Interviewer: The target is a bacterial VRR-NUC domain-containing protein.

Target sequence: MSEKEWMAQVLQLADLLGWLCYHTHDSRRSREGFPDLVLAKAGRRTIFAELKTETGATTPAQDRWIATLRAAGDRVFVWRPADLLEVAQTLRE

Starting antibody: VH: EVQLVQSGAEVKKPGASVKVSCKASGYTFTDHVIYWVRQAPGQGLEWIGEIYPGFGKTNFNEKFKSRATLTVDTSTSTAYLELSSLRSEDTAVYYCARVRGEQYWGQGTLVTVSS VL: DIQMTQSPSSLSASVGDRVTITCKASQNILFLLAWFQQKPGKAPKGLIYSADNLNSGVPSRFSGSGSGTDFTLTISSLQPEDFATYYCQQLLYNPWTFGQGTKVEIK

Computed backbone of the complex, before any changes:
């Protein structure tokens, strides 16, 4: 599954489960390494998600963002297609 | 209240194309996925695909991917399904729907393909 | 593709009867199952989302249960307006797939 296909599937599931979704259309205009998705829902903690193919690696810039956001108390995930069931359970909560 | 209002019935010949519209109101159009489903006469339902208007992201059932095009016009809050190379087995009622917990359905558009 | 199998394909019941319709998924779909009703010549109407959540405006005589692969729609006391065809739908895996439908006829 391509990263593009995986992104579309995660966006579909997030919308289905009531989350407002943010994703940049042009990553060249975003700060390097920022997570692909921000998901918000009333009464729930905000989710930041980096999306990868099954074998894709995070970059050093992505790792820095992930660590920094987690240290700030935010929920940050790296989601791969094999995580689909975990993704669904997280978005339910 | 959420409303999805579709374009009127179409009669087409085999090999032609059809473009069905779905005008949304009662919510922020760009915030939610719109999906398309069809139902052949006397038969079950079949998912065609979907589009997320705010992102332009699409997913398709592989059965339709080569013939179906999903687009939106955000200025008019309207989604479009275009299906090309029509065959008699494409005769069906075509629905748009918004799915976010609850489902909201358009009234349906009958497309008849006959020679 | 995920196969969704409904049982029974049709049934006849009297007003006031308890009606149970089942839906089986060919693999685990967690809670990502919806139920909807369709009357002849009409658009589908959503009843239940996420397996057991009642859509707003739907009478409380409708309920859903189940998870994983086995799901149930129950109508606790069948009313004349409830004769229709009922469908389940899985919403976890692409393509989204539907059960073949259960036609409920009132005697």
């Amino acid at each position: 599954m391509s990263e593009k296909e995986w992104m579309a599937q995660v966006l579909q599931l997030a919308d289905l489960l009531g989350w407002l979704c943010y994703h940049t259309h042009d990553s060249r205009r975003s700060r390097e390494g920022f997570p692909d998705l921000v998901l918000a829902k009333a009464g729930r903690r905000t989710i930041f998600a980096e999306l990868k193919t099954e074998t894709g690696a995070t970059t050093p810039a992505q790792d820095r963002w992930i660590a920094t956001l987690r240290a700030a108390g935010d929920r940050v995930f790296v989601w791969r297609p094999a995580d689909l069931l975990e993704v669904a359970q997280t978005l339910r909560e | 209240e959420v409303q999805l209002v579709q374009s009127g019935a179409e009669v087409k010949k085999p090999g032609a194309s059809v473009k069905v519209s779905c005008k949304a109101s009662g919510y922020t159009f760009t915030d939610h996925v719109i999906y398309w489903v069809r139902q052949a006469p006397g038969q079950g339902l079949e998912w065609i695909g979907e589009i997320y208007p705010g992102f332009g992201k699409t997913n398709f059932n592989e059965k339709f991917k080569s013939r179906a095009t999903l687009t939106v016009d955000t200025s008019t809050s309207t989604a479009y399904l275009e299906l090309s190379s029509l065959r008699s087995e494409d005769t069906a009622v075509y629905y748009c729907a918004r799915v976010r917990g609850e489902q909201y359905w358009g009234q349906g558009t009958l497309v008849t393909v006959s020679s | 593709d995920i196969q969704m199998t409904q049982s029974p394909s049709s049934l006849s019941a009297s007003v006031g009867d308890r009606v149970t319709i089942t839906c089986k998924a060919s693999q685990n779909i967690l809670f990502l199952l919806a139920w909807f009703q369709q009357k002849p010549g009409k658009a589908p109407k959503g009843l239940i989302y996420s397996a057991d959540n009642l859509n707003s405006g739907v009478p409380s005589r409708f309920s859903g249960s189940g998870s994983g692969t086995d799901f149930t729609l129950t109508i606790s006391s069948l009313q004349p307006e409830d004769f229709a065809t009922y469908y389940c739908q899985q919403l976890l895996y692409n393509p989204w797939t539907f059960g073949q439908g259960t036609k409920v006829e009132i005697k």

Designer: Every structure and binding change discussed here is a computational prediction, not an observation.

Interviewer: Numbering each chain sequentially, what does light-chain Phe31 to Leu do?

Designer: It scores far below the starting design. In CDR-L1, Phe31 lies against the target's Leu17, Ala88 and Arg92, whereas the variant has no reliable docking. Leucine may be too small to span that patch.

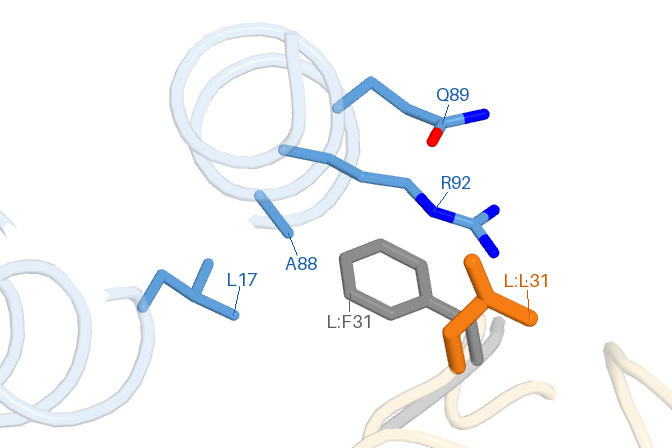
Light-chain Phe31 to Leu overlaid on the earlier pose, near Leu17, Ala88 and Arg92, with old side chain gray, new orange and target blue. The close-ups each come from a single predicted structure, whose polar contacts are dashed; the discussion ignores those that don't recur across predictions.

Interviewer: What about heavy-chain Val33 to Leu, with light-chain Asn55 to Ser and Leu91 to Gln?

Designer: Predicted binding is greatly reduced. Val33 in CDR-H1 touches target Asp15 and hydrogen-bonds to it through the backbone, Leu91 in CDR-L3 meets target Leu16, and Asn55 has no lasting contact. The variant finds no dependable pose, and no single edit can be blamed.

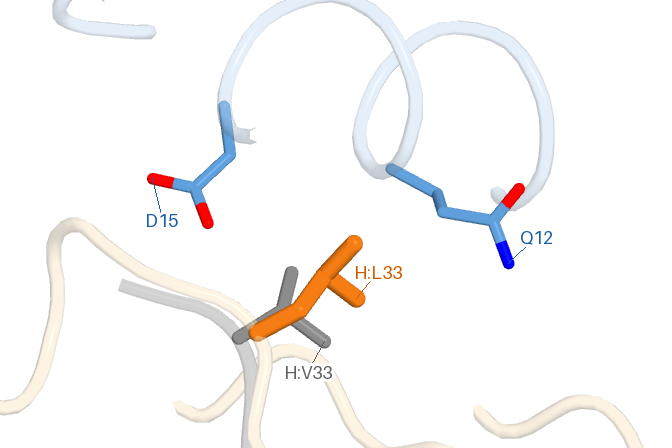
Heavy-chain Val33 to Leu overlaid on the earlier pose, near target Gln12 and Asp15.

Interviewer: And light-chain Leu92 to Met?

Designer: The modelled interface deteriorates sharply. Leu92 rests on the target's helical Leu84, and with methionine the docking becomes uncertain. A branched side chain may fit there better than a flexible one.

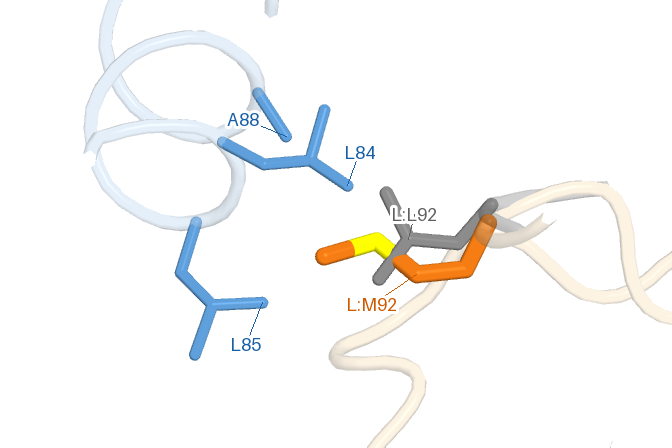
Light-chain Leu92 to Met overlaid on the earlier pose, near target Leu84, Leu85 and Ala88.

Interviewer: How does heavy-chain Gly101 to Leu fare?

Designer: The modelled interaction gets stronger, making this the incumbent. This CDR-H3 position keeps its backbone hydrogen bond to target Leu16 and now also covers Leu17 and Gly18. Leucine probably buries nonpolar surface at the helix end that glycine leaves open.

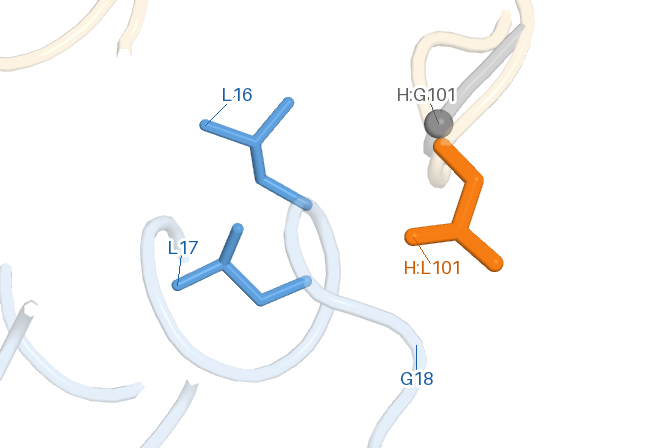
Heavy-chain Gly101 to Leu beside target Leu16, Leu17 and Gly18.

Interviewer: Next is heavy-chain Thr58 to Ile, with light-chain Phe31 to Asp and Asn94 to Val.

Designer: Predicted binding is essentially unchanged, so the incumbent stays. Asp31 gives up target Leu17 and Ala88 but forms a salt bridge with Arg92, which may compensate. Val94 trades a hydrogen bond to target Gln12 for contact with Gln9. Position 58 only grazes target Ala8 either way.

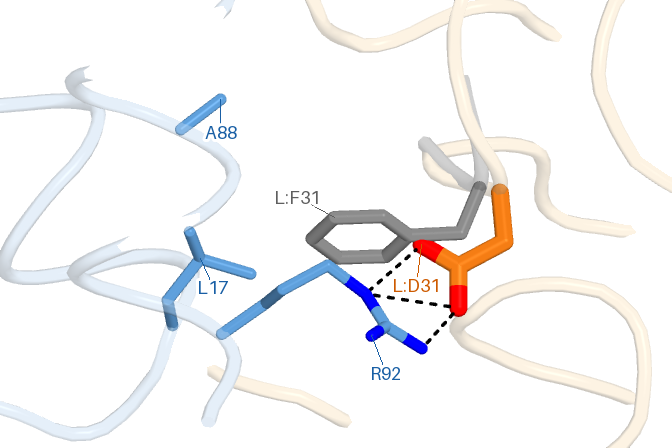
Light-chain Phe31 to Asp beside target Leu17, Ala88 and Arg92.

Interviewer: What follows from light-chain Ser50 to Ala, Asn94 to Asp and Trp96 to Asp?

Designer: This candidate scores far below the incumbent, with no trustworthy pose. Ser50 is marginal, but in CDR-L3 Asn94 hydrogen-bonds to target Gln12 and Trp96 leans against it. Replacing them with two negative charges may be costly at a partly buried site.

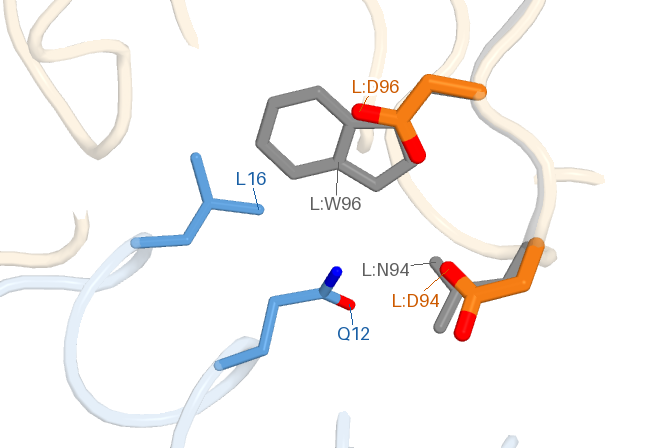
Light-chain Asn94 to Asp and Trp96 to Asp overlaid on the earlier pose, near target Gln12 and Leu16.

Interviewer: Take heavy-chain Val33 to Ile, Lys57 to Leu and Arg100 to Tyr.

Designer: The modelled interface improves, and all three are carried forward. Ile33 adds contact with target Gln12. In CDR-H2, Leu57 settles against target Lys4 and Ala8, where lysine only skimmed the surface. Tyr100 retains arginine's hydrogen bond to the target's Gly18 backbone and adds packing on Asp15. Closer packing plausibly helps, though the contributions cannot be separated.

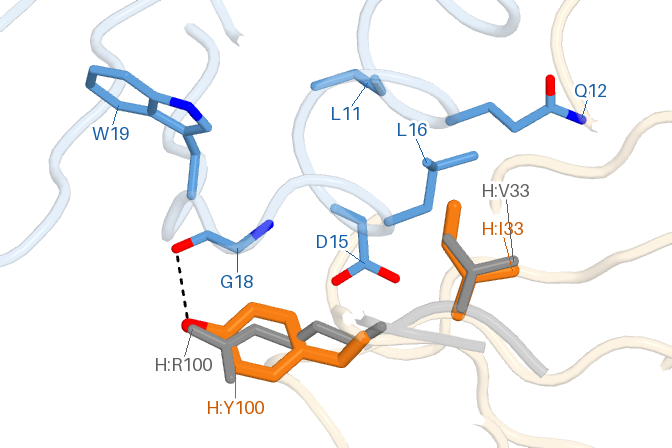
Heavy-chain Arg100 to Tyr and Val33 to Ile near target Gln12, Asp15 and Gly18.

Interviewer: Then heavy-chain Asp31 to Ser and Tyr100 to Phe, with light-chain Leu32 to Asp?

Designer: The modelled interaction gets much weaker, so the incumbent stands. The antibody docks differently: position 31 moves from target Leu20 to Glu5, Gln9 and Gln12, and Phe100 lands on Ala8, Leu11 and Gln12. Asp32 loses target Leu17. Removing tyrosine's hydroxyl or putting charge against a leucine could each unsettle the original pose.

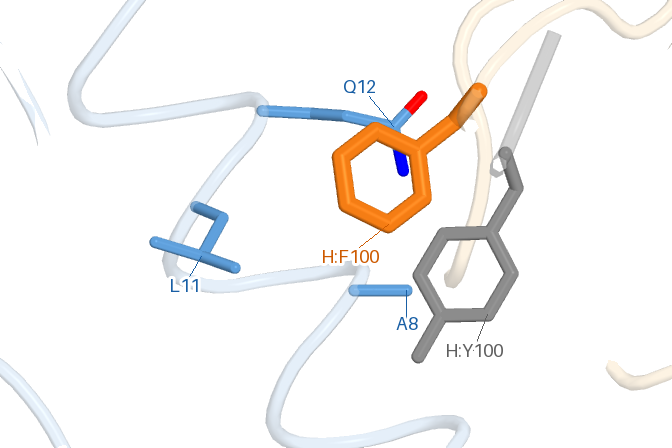
Heavy-chain Tyr100 to Phe, with the old binder overlaid on the new pose, near target Ala8, Leu11 and Gln12.

Interviewer: What does light-chain Leu91 to Asn do alone?

Designer: It scores about level with the incumbent and is not adopted. Both side chains touch target Leu16, suggesting that this contact need not be strongly hydrophobic.

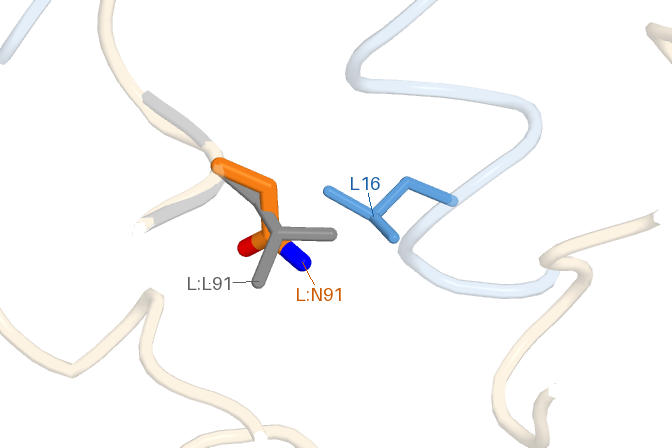
Light-chain Leu91 to Asn beside target Leu16.

Interviewer: Suppose light-chain Leu91 to Asn comes with heavy-chain Ile33 to Val and Glu50 to Ser.

Designer: Predicted binding is improved, giving a new incumbent. Ser50 in CDR-H2 keeps glutamate's hydrogen bond to target Gln12 with less bulk. Val33 withdraws from Gln12 but holds Asp15, and heavy-chain Asn59 gains a hydrogen bond to the target's Ala8 backbone. Since Asn91 alone is neutral, relief of crowding around Gln12 is a reasonable inference.

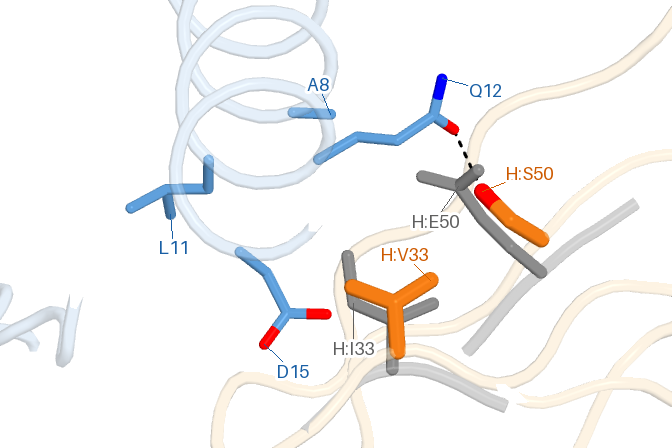
Heavy-chain Ile33 to Val and Glu50 to Ser near target Ala8, Gln12 and Asp15.

Interviewer: How about heavy-chain Val33 to Leu, Ser50 to Glu and Val99 to Ser?

Designer: The candidate scores below the incumbent. Leu33 and Glu50 both press on target Gln12, and heavy-chain Asn59 loses target Ala8, consistent with renewed crowding. Ser99 also exchanges nonpolar contact with target Leu16 for a hydrogen bond to Asp15, which may be a poor trade.

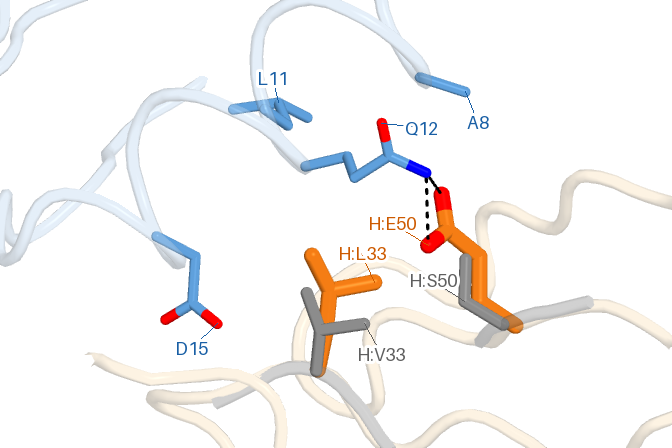
Heavy-chain Val33 to Leu and Ser50 to Glu near target Ala8, Gln12 and Asp15.

Interviewer: And heavy-chain Tyr52 to Phe and Leu101 to Gly, with light-chain Phe31 to Lys?

Designer: Predicted binding is severely reduced, and no convincing pose emerges. Tyr52 normally covers target Leu11, Asp15 and Cys21. Gly101 undoes an earlier gain, while Lys31 would bring positive charge toward target Arg92. Any of these could contribute.

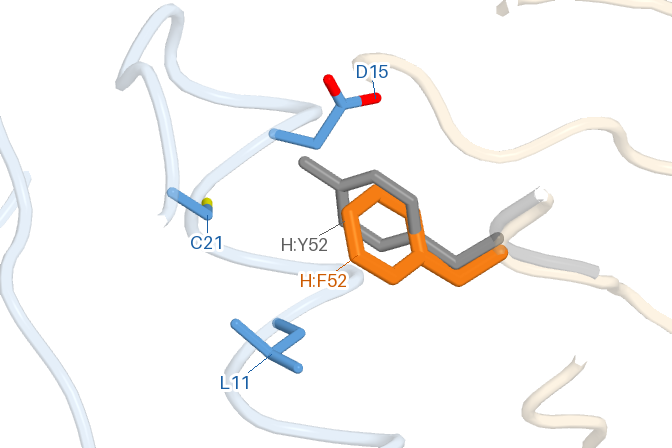
Heavy-chain Tyr52 to Phe overlaid on the earlier pose, near target Leu11, Asp15 and Cys21.

Interviewer: What happens with heavy-chain His32 to Lys, plus light-chain Asn28 to Val and Leu92 to Asn?

Designer: The modelled interface deteriorates badly. In an altered pose, Lys32 lacks histidine's hydrogen bond to target Asp15, despite its complementary charge. Asn92 leaves target Leu84, and Val28 loses a faint contact with Leu85. Two anchors may have gone at once.

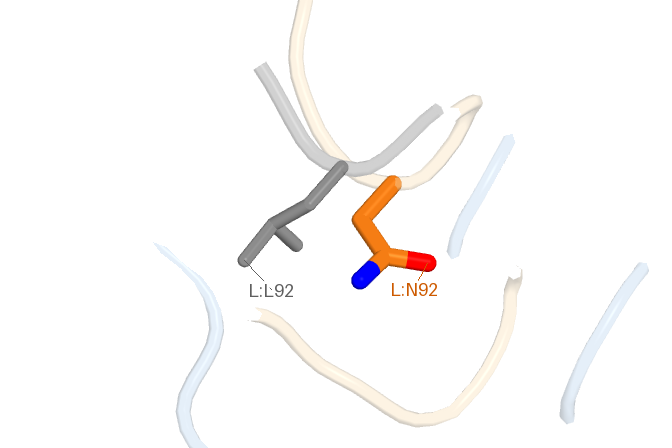
Light-chain Leu92 to Asn, with the old binder overlaid on the new pose and no target residue near enough to draw.

Interviewer: Consider heavy-chain Leu101 to Trp, with light-chain Asn28 to Val and Asn94 to Tyr.

Designer: The modelled interaction gets weaker than the incumbent's. Trp101 keeps the backbone bond to target Leu16 but loses Leu17. Tyr94 still hydrogen-bonds to target Gln12 and adds packing, yet heavy-chain Tyr35 and Asn59 lose contacts there. Val28 remains peripheral. The larger rings may fit less well.

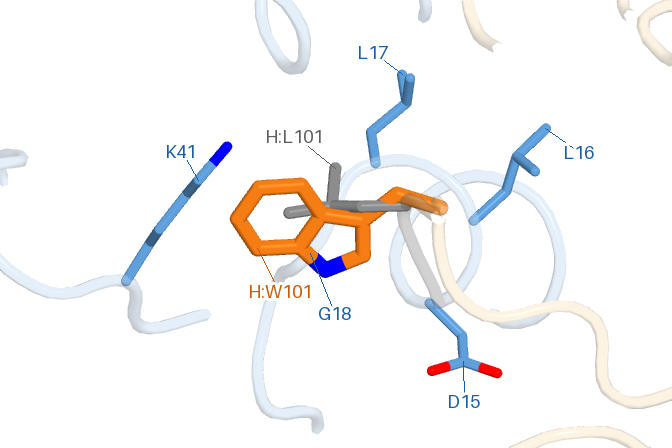
Heavy-chain Leu101 to Trp near target Leu16, Leu17 and Gly18.

Interviewer: What of heavy-chain His32 to Leu, with light-chain Phe31 to Tyr and Leu92 to Phe?

Designer: It scores far below the incumbent and has no settled docking. Leucine's side chain cannot reproduce histidine's hydrogen bond to target Asp15, and the light-chain edits add bulk near target Leu17 and Leu84. Which matters most is unresolved.

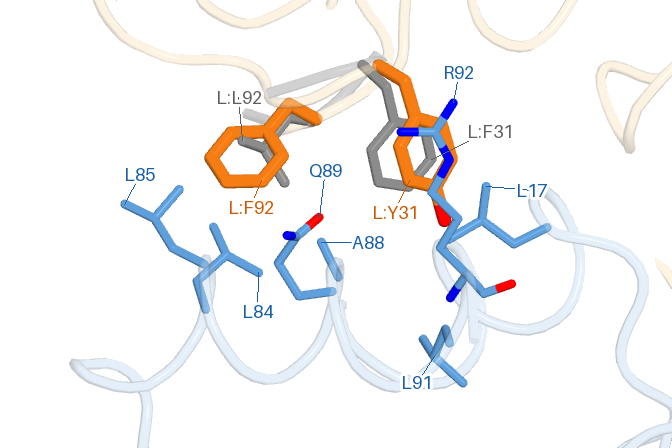
Light-chain Phe31 to Tyr and Leu92 to Phe overlaid on the earlier pose, near target Leu17, Leu84 and Arg92.

Interviewer: Which design comes out best overall?

Designer: The one combining heavy-chain Ser50, Leu57, Tyr100 and Leu101 with light-chain Asn91. Its predicted binding is greatly improved over the start, with a confidently modelled interface.

Final sequence: VH: EVQLVQSGAEVKKPGASVKVSCKASGYTFTDHVIYWVRQAPGQGLEWIGSIYPGFGLTNFNEKFKSRATLTVDTSTSTAYLELSSLRSEDTAVYYCARVYLEQYWGQGTLVTVSS VL: DIQMTQSPSSLSASVGDRVTITCKASQNILFLLAWFQQKPGKAPKGLIYSADNLNSGVPSRFSGSGSGTDFTLTISSLQPEDFATYYCQQNLYNPWTFGQGTKVEIK

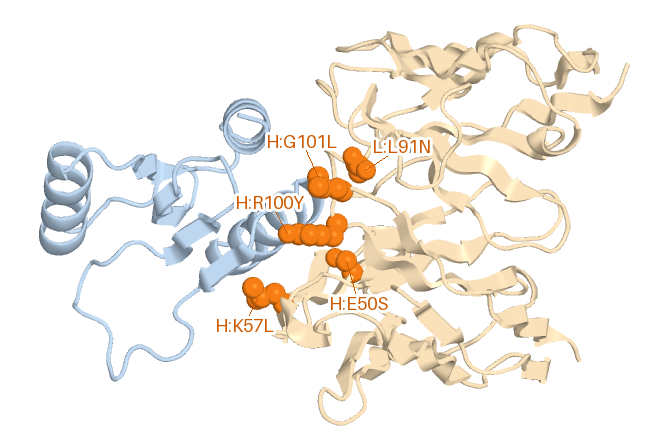
The final complex, with target pale blue, binder pale orange and side chains differing from the start as orange spheres.

Interviewer: What does this target want from a binder?

Designer: The predictions favor compact polar partners for target Gln12, namely heavy-chain Ser50 and Asn59 and light-chain Asn94. Target Asp15 takes hydrogen bonds from heavy-chain His32 and the Val33 backbone.

Around that center, they favor fitted nonpolar and aromatic side chains. Heavy-chain Tyr52 and Phe55 cover target Leu11 and Cys21, Leu57 meets Ala8, and Val99, Tyr100 and Leu101 wrap the helix end from Asp15 to Gly18. Light-chain Leu92 suits target Leu84, and Phe31 spans Leu17, Ala88 and Arg92, although aspartate is tolerated there in one combination.

They argue against replacing light-chain Leu92 or putting leucine at light-chain 31. Less certainly, since those edits come in groups, they discourage replacing heavy-chain His32, crowding target Gln12 and placing charges against the target's leucines.